# Reshaping a minibinder against a Myrtoideae Agenet domain

A phenylalanine offers its aromatic ring from one strand of this target, an Agenet domain-containing protein from Myrtoideae. Around it lie aliphatic side chains and charged groups of both signs. Every structure and outcome below is computed, and none rests on a binding measurement.

Target sequence: MRFLPGQEVEIASKEEGLIGSYYVATIVKYIQNEFYLVQYKELLREDESGPLTEVIRGEDIRPTPPAKSLPTAAGFAMLDRVDALYNDGWWTGRITGKEGSTYIVHFENSGERLAFLDSDLRMHLEWINSNWIATTRRRTLLPQKQNID

Starting binder: SPRMSEAEKQALREMLQEKLDAAGDDSSRQQEVLLEALARFPDNPDADEIVPEVLEQFRERRRNAAQRQ

Predicted structure:
Amino acid sequence: MRFLPGQEVEIASKEEGLIGSYYVATIVKYIQNEFYLVQYKELLREDESGPLTEVIRGEDIRPTPPAKSLPTAAGFAMLDRVDALYNDGWWTGRITGKEGSTYIVHFENSGERLAFLDSDLRMHLEWINSNWIATTRRRTLLPQKQNID
Amino acid sequence: SPRMSEAEKQALREMLQEKLDAAGDDSSRQQEVLLEALARFPDNPDADEIVPEVLEQFRERRRNAAQRQ
């Protein structure tokens, strides 16, 4: 699949300590051999002279997640995998609590637990072979009594 | 965009190899190297081929070195 110039996308960070995050960017152009030039929406150059631009391999690029990832009136359940909007990036974690109108999200990579409004959350979806795949917490983790594959 | 001669292509590869090796694991420095080359040869099909080629070779060498340790 090829992304087109001007298309809004998300970039999976490869930086140590930032793994599990996605940052919104726009495709500037296709270069060659599955590489793209992208410009980030929120991230700036180190000298803050303008938006950060990078050469990124296509495997680290995904489309904008579909509307089904957005919160619903039913809200989020315990242990749902979610992405939380934090420091201009979407960070993957799990719901571990609810306090008033906010959800507590636990981030495995940092060990942090932070509070978020539902408007700063979305269901985590994975982009695999050009398909959006929802994680189900029961399918591969259900025990024990029958052979569940 | 004018096509590059084989000598010019090889000079670009060697320059990129040298600068990427000097950048090491510094991702920001690696990106500066790539962006400088693309800016020097804007919309150039030869540079568009060489830049990702050298980057992938650089990354493969580093993966192979780490795997052997």
């Amino acid at each position: 699949m090829r992304f087109l110039p001007g298309q809004e996308v998300e970039i999976a960070s490869k930086e140590e300590g930032l793994i599990g995050s996605y940052y919104v960017a726009t495709i500037v152009k296709y270069i060659q051999n599955e590489f793209y030039l992208v410009q980030y929406k929120e991230l700036l150059r180190e000298d803050e002279s303008g938006p950060l631009t990078e050469v990124i391999r296509g495997e680290d690029i995904r489309p904008t997640p579909p509307a089904k990832s957005l919160p619903t009136a039913a809200g989020f359940a315990m242990l749902d995998r979610v992405d939380a909007l934090y420091n201009d990036g979407w960070w993957t974690g799990r719901i571990t609590g609810k306090e008033g109108s906010t959800y507590i999200v636990h981030f495995e990579n940092s060990g942090e637990r932070l509070a978020f409004l539902d408007s700063d959350l979305r269901m985590h979806l994975e982009w695999i072979n050009s398909n959006w795949i929802a994680t189900t917490r029961r399918r591969t983790l259900l025990p024990q009594k029958q052979n569940i594959d | 965009s004018p096509r590059m001669s084989e000598a010019e292509k090889q000079a670009l590869r060697e320059m990129l190899q040298e600068k990427l090796d000097a950048a090491g694991d510094d991702s920001s420095r690696q990106q500066e190297v790539l962006l400088e080359a693309l800016a020097r040869f804007p919309d150039n099909p030869d540079a568009d081929e060489i830049v990702p080629e050298v980057l992938e070779q650089f990354r493969e060498r580093r993966r192979n070195a780490a795997q052997r340790q």

The 69-residue binder presents its second and third helices to the target. On helix 3, Pro52, Leu55 and Glu56 surround that ring, the target's Phe35. On helix 2, Gln31 and Leu34 rest against the target's Val55, while Asp43 and Asp48 of the binder pair with the target's Lys29. Each mutant is built on the baseline, the best design so far, and compared with it.

## 1. L38M/D43Y/R59Q

The L38M/D43Y/R59Q mutant underperforms the starting design in silico. No reliable pose is found, so its contacts are unknown. Tyrosine cannot supply the salt bridge that the binder's loop residue Asp43 makes with target Lys29, while Leu38 and Arg59 only graze the target to begin with. Any of the three changes could be responsible.

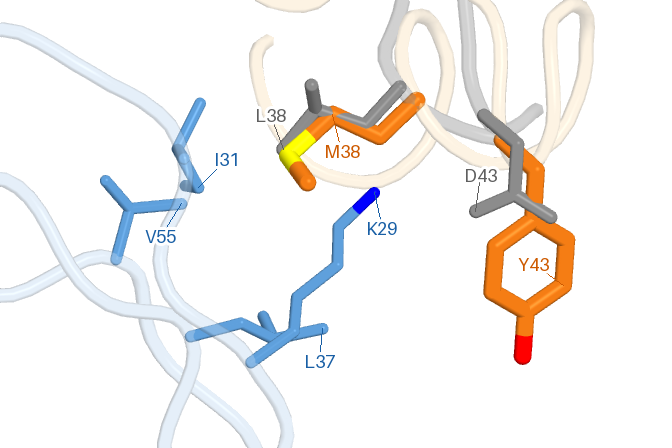
L38M and D43Y near target Lys29, Ile31, Leu37 and Val55, with old side chains gray, new ones orange and target residues blue. Here and below, any dashes link polar atoms that lie close in one sampled model; some don't hold up in repeat predictions, and the text doesn't count them.

## 2. S28R/E56F

The calculation favors S28R/E56F, which becomes the baseline. On helix 2, Ser28 has no stable contact, whereas the longer arginine hydrogen-bonds to the backbone of target Leu44 and lies against target Leu52. On helix 3, Phe56 gives up the glutamate's salt bridge to target Arg57 and packs against both that arginine and target Phe35. An aromatic ring plausibly suits these two flat neighbors, though the changes are not tested separately. The gain comes despite the loss of both salt bridges to target Lys29.

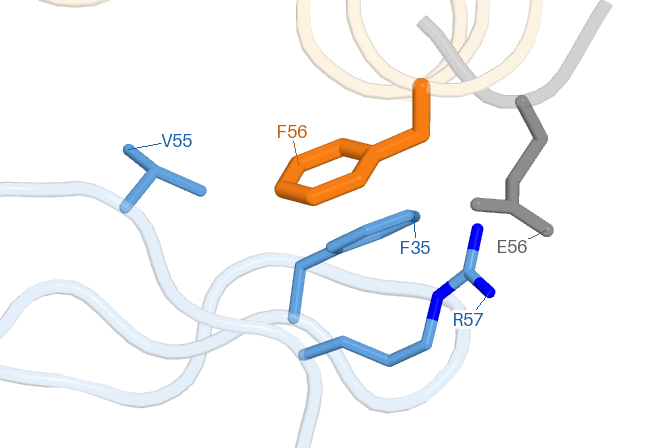
E56F beside target Phe35, Val55 and Arg57.

## 3. S27H

S27H outperforms the baseline in silico and is carried forward. The helix 2 serine hydrogen-bonds to target Glu15. Histidine instead packs against that glutamate and hydrogen-bonds to target Glu54. Its larger, polar ring engages two acidic residues at once, which probably explains the improvement.

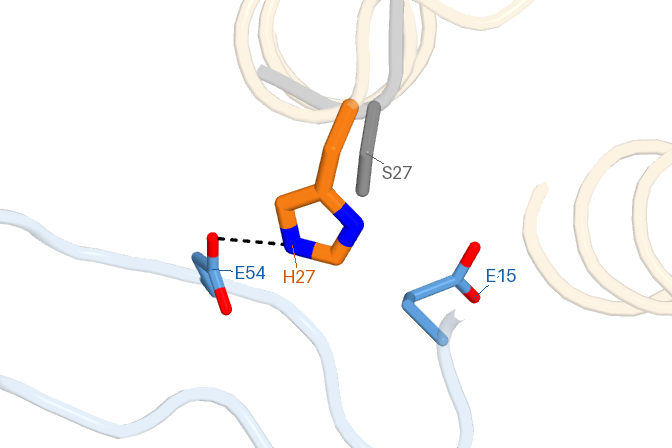
S27H with target Glu15 and Glu54.

## 4. P45H/F56Y/R59K

P45H/F56Y/R59K is strongly disfavored by the calculation. In the baseline, the binder's Phe56 nestles against target Phe35, Val55, Ile56 and Arg57, but tyrosine only brushes Arg57. Positions 45 and 59 make little or no contact either way, and the binder's Arg28 loses its hold. The added hydroxyl may fit poorly in this largely nonpolar spot, although the other changes could contribute.

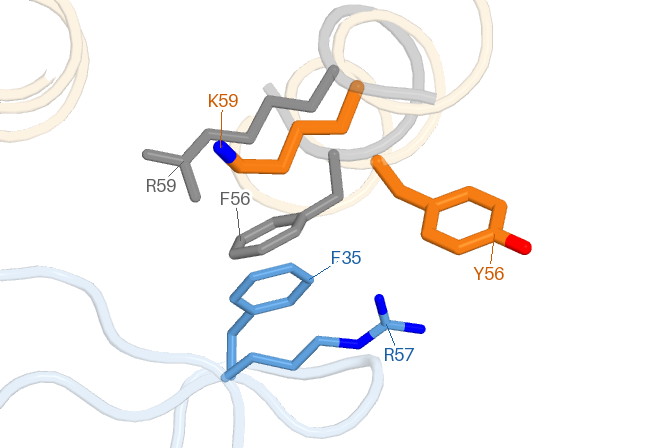
F56Y and R59K near target Phe35 and Arg57, with the old binder overlaid on the new pose.

## 5. E53D

With E53D, the binder underperforms in silico. Glu53 on helix 3 just reaches target Phe35, and the shorter aspartate has no lasting contact. Further off, the binder's Arg28 lets go of target Leu44 and Leu52, while both salt bridges to target Lys29 return. The small local difference does not readily explain this rearrangement.

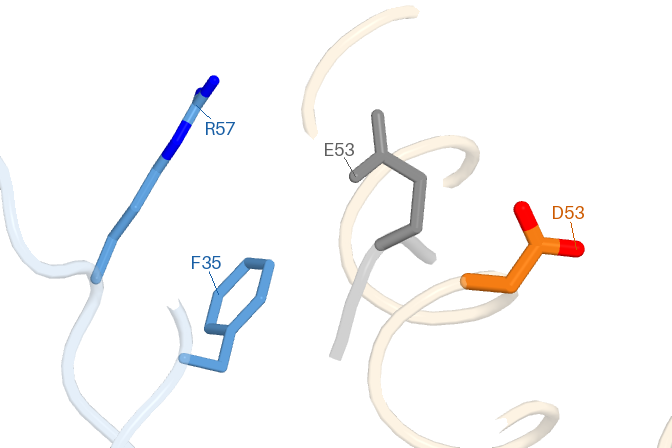
E53D near target Phe35 and Arg57.

## 6. H27R/R28V/Q31F

H27R/R28V/Q31F underperforms by a wide margin in silico. The model cannot place it with confidence. All three original helix 2 residues form hydrogen bonds: His27 to target Glu54, and Arg28 and Gln31 to the target backbone at Leu44 and Val55. Valine and phenylalanine side chains cannot make such bonds, a likely cost, but no single change can be blamed.

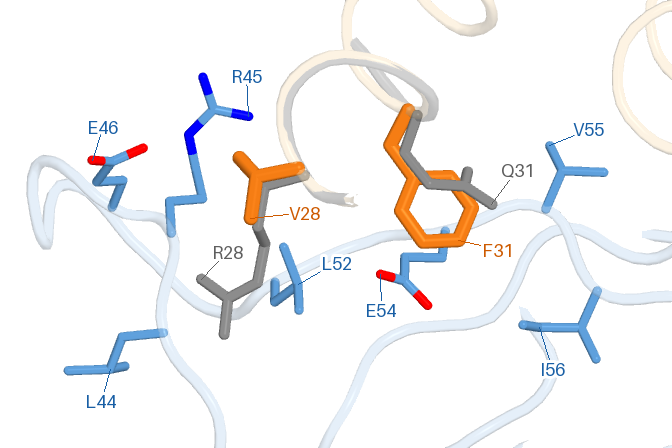
R28V and Q31F, overlaid on the earlier pose, near target Leu44, Glu46, Leu52, Glu54 and Val55.

## 7. P52E

The calculation heavily disfavors P52E. Pro52 on helix 3 sits against target Phe35 and Val55, and with glutamate there no dependable pose emerges. A longer, charged side chain is presumably hard to accommodate against these nonpolar residues.

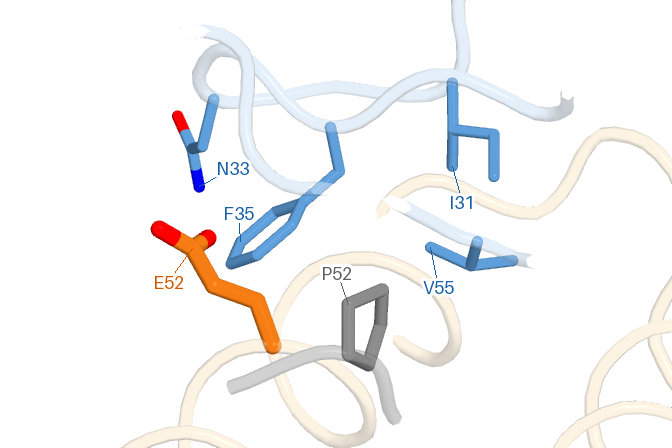
P52E, overlaid on the earlier pose, near target Ile31, Asn33, Phe35 and Val55.

## 8. N64E

N64E underperforms the baseline in silico. Neither side chain at this position, late in helix 3, has a steady contact with the target. The pose nevertheless shifts, and the binder's Arg28 parts from target Leu44 and Leu52. The contacts do not show why a distant change has this effect.

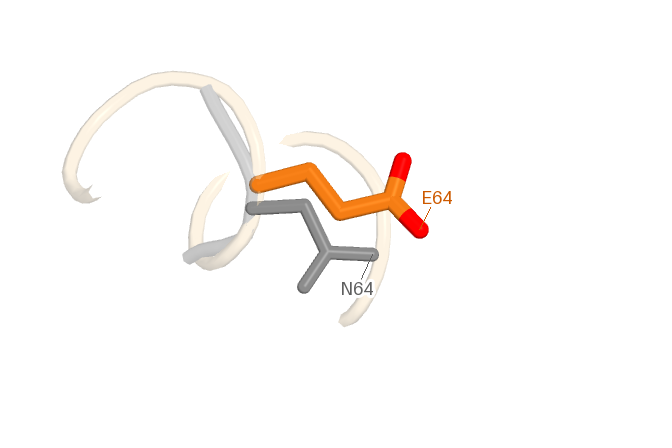
N64E, with the old binder overlaid on the new pose and no target residue near enough to draw.

## 9. L34A/L35A/P45Q

L34A/L35A/P45Q is sharply disfavored by the calculation. It yields no trustworthy pose. In the baseline, Leu34 on helix 2 packs against target Val55, the neighboring Leu35 skims target Leu37, Thr53 and Val55, and Pro45 hardly meets target Gln32. Trimming both leucines probably removes nonpolar bulk needed for the interface or the binder's own fold, though P45Q may also matter.

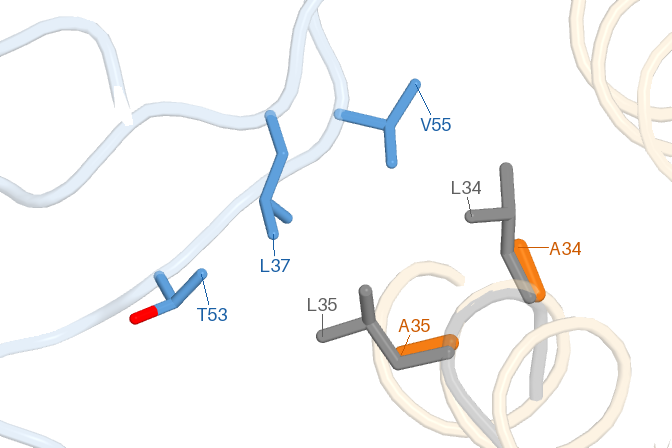
L34A and L35A, overlaid on the earlier pose, near target Leu37, Thr53 and Val55.

## 10. M15E

In silico, M15E outperforms the baseline and replaces it. This helix 1 position has no stable target contact as either methionine or glutamate. The only difference at the interface is that the binder's Pro52 stops packing against target Val55, so the contacts leave the gain unexplained.

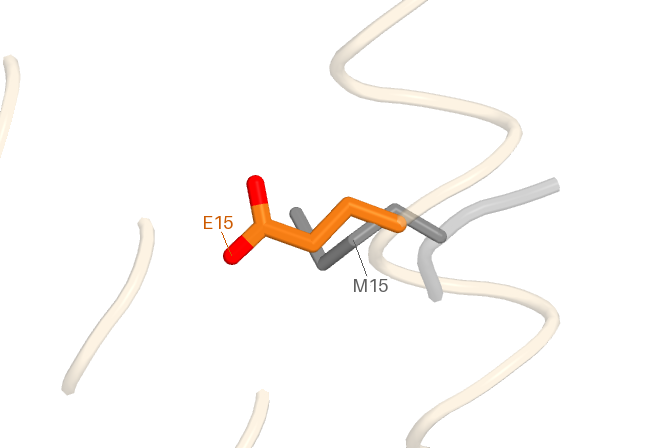
M15E, with no target residue near enough to draw.

## 11. E49V

E49V falls far short of the baseline in silico. Glu49 on helix 3 hydrogen-bonds through its backbone to target Gln32, and the mutant has no convincing pose. Valine keeps the same backbone atoms, but its branched side chain is less suited to a helix and may disturb their placement.

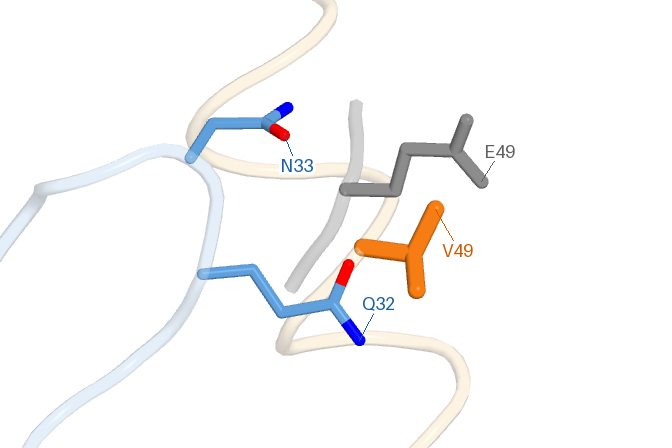
E49V near target Gln32 and Asn33.

## 12. D48Q

The calculation disfavors D48Q. Asp48 on helix 3 packs against target Ile31, and glutamine adds a contact with target Gln32. However, the binder's adjacent Glu49 loses its backbone hydrogen bond to that same Gln32. The longer side chain may nudge this stretch out of position, and it also lacks a charge to complement nearby target Lys29.

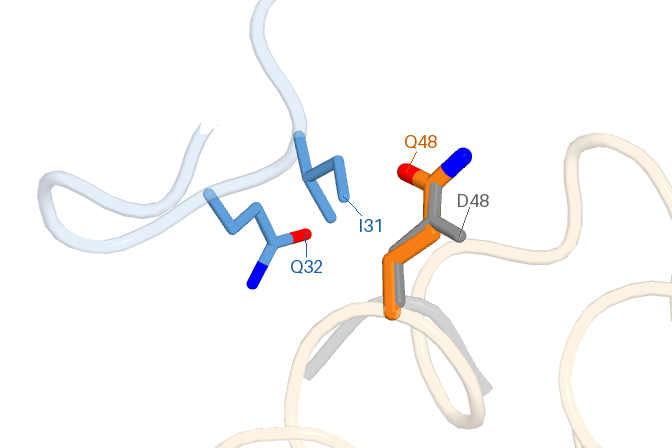
D48Q beside target Ile31 and Gln32.

## 13. L38I

L38I greatly underperforms in silico. Both isomers at this helix 2 position make only glancing contact with target Ile31 and Val55. The larger differences lie elsewhere: the binder's Phe56 comes away from target Phe35 and Arg57, and its Arg28 from target Leu52. Branching closer to the backbone may alter how the helices sit. Regaining both salt bridges to target Lys29 does not compensate.

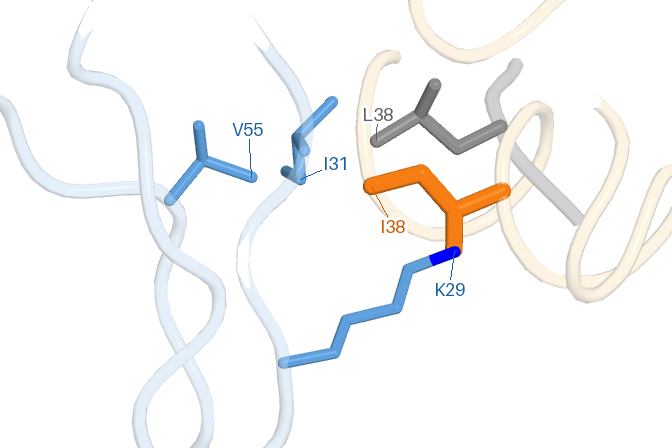
L38I near target Lys29, Ile31 and Val55.

## 14. P52M

P52M is strongly disfavored by the calculation. Methionine touches target Ile31, Phe35 and Val55, where the baseline's proline packs only against Phe35. Yet the binder's Phe56 loses its contact with that ring. Together with P52E, this suggests that a long side chain crowds the position, whether charged or nonpolar.

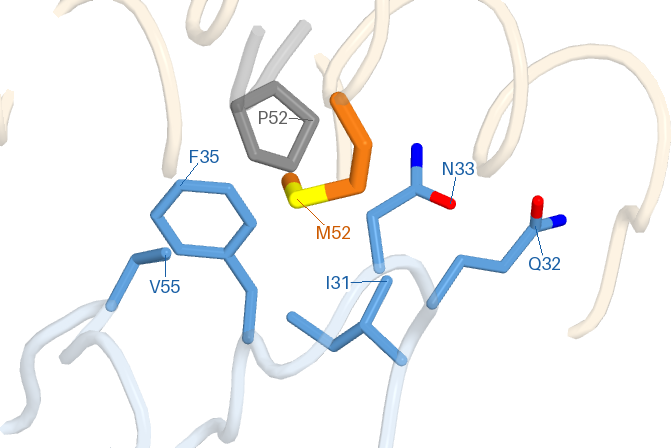
P52M among target Ile31, Gln32, Asn33, Phe35 and Val55.

## 15. P52A/E53D/R59L

P52A/E53D/R59L outperforms the baseline in silico, and all three changes are kept. The small Ala52 packs against target Gln32 instead of Phe35, and Asp53 grazes target Asn33. Leu59 reaches target Phe35, where arginine has no steady contact. Elsewhere, the binder's Arg28 and Asp48 gain salt bridges to target Glu46 and Lys29, while its Glu49 loses the backbone hydrogen bond.

Leucine against an aromatic ring is a plausible source of the gain, but it is not isolated. E53D is disfavored alone in mutant 5, so being kept here does not show that it helps.

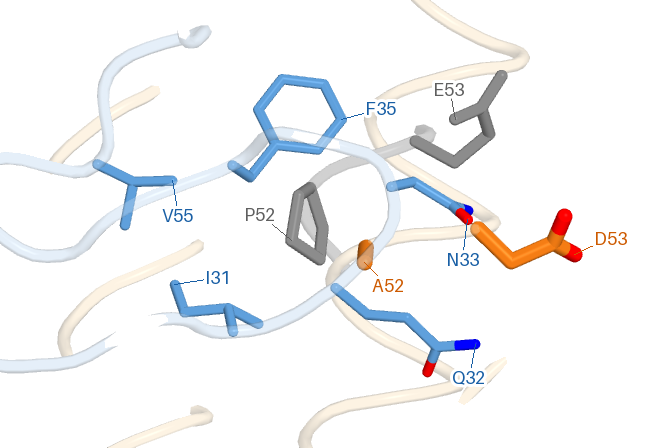
P52A and E53D near target Ile31, Gln32, Asn33, Phe35 and Val55.

## 16. Q31K

The calculation disfavors Q31K by a large margin. Gln31 on helix 2 packs against target Glu54 and Val55 and hydrogen-bonds to the Val55 backbone. The lysine mutant cannot be placed reliably. A positive charge might seem to suit the nearby glutamate, but the amide's fit to the strand backbone appears to matter more.

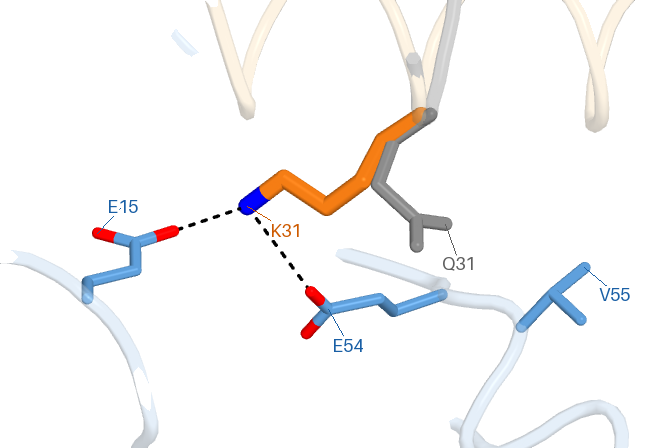
Q31K near target Glu15, Glu54 and Val55.

## The resulting design

Mutant 15 is the best overall, carrying M15E/S27H/S28R/P52A/E53D/E56F/R59L. It far outperforms the starting design in silico, and its interface is predicted with confidence.

Final binder: SPRMSEAEKQALREELQEKLDAAGDDHRRQQEVLLEALARFPDNPDADEIVADVLFQFLERRRNAAQRQ

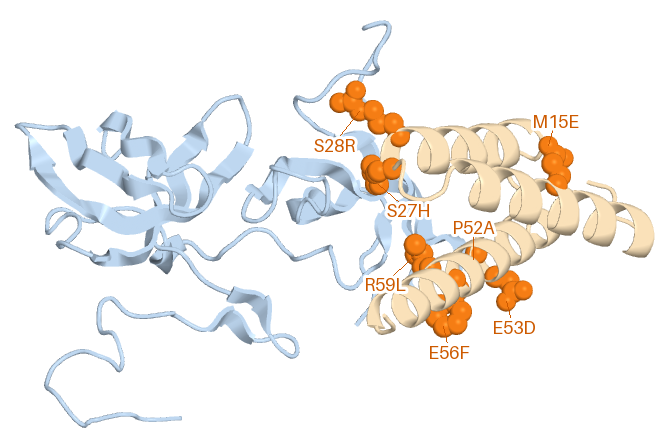
The whole final complex, with the target pale blue, the binder pale orange and side chains that differ from the start as orange spheres.

## What this target wants from a binder

The predictions favor a nonpolar cluster around target Phe35, supplied by the binder's Leu55, Phe56 and Leu59, with a small residue at position 52. On helix 2, they favor Gln31 bonding to the backbone of target Val55, supported by leucines at 34, 35 and 38.

Around this core, the favored design sets His27 between target Glu15 and Glu54. Its Arg28, Asp48 and Glu60 pair with target Glu46, Lys29 and Arg57, respectively. Its Glu32 remains close to the like-charged target Glu46, an untested possible weakness.

The predictions argue against long side chains at binder position 52, lysine at 31, isoleucine at 38, glutamine at 48 and valine at 49. Salt bridges to target Lys29 do not rescue mutants that lose the packing of the binder's Phe56 or the contacts of its Arg28.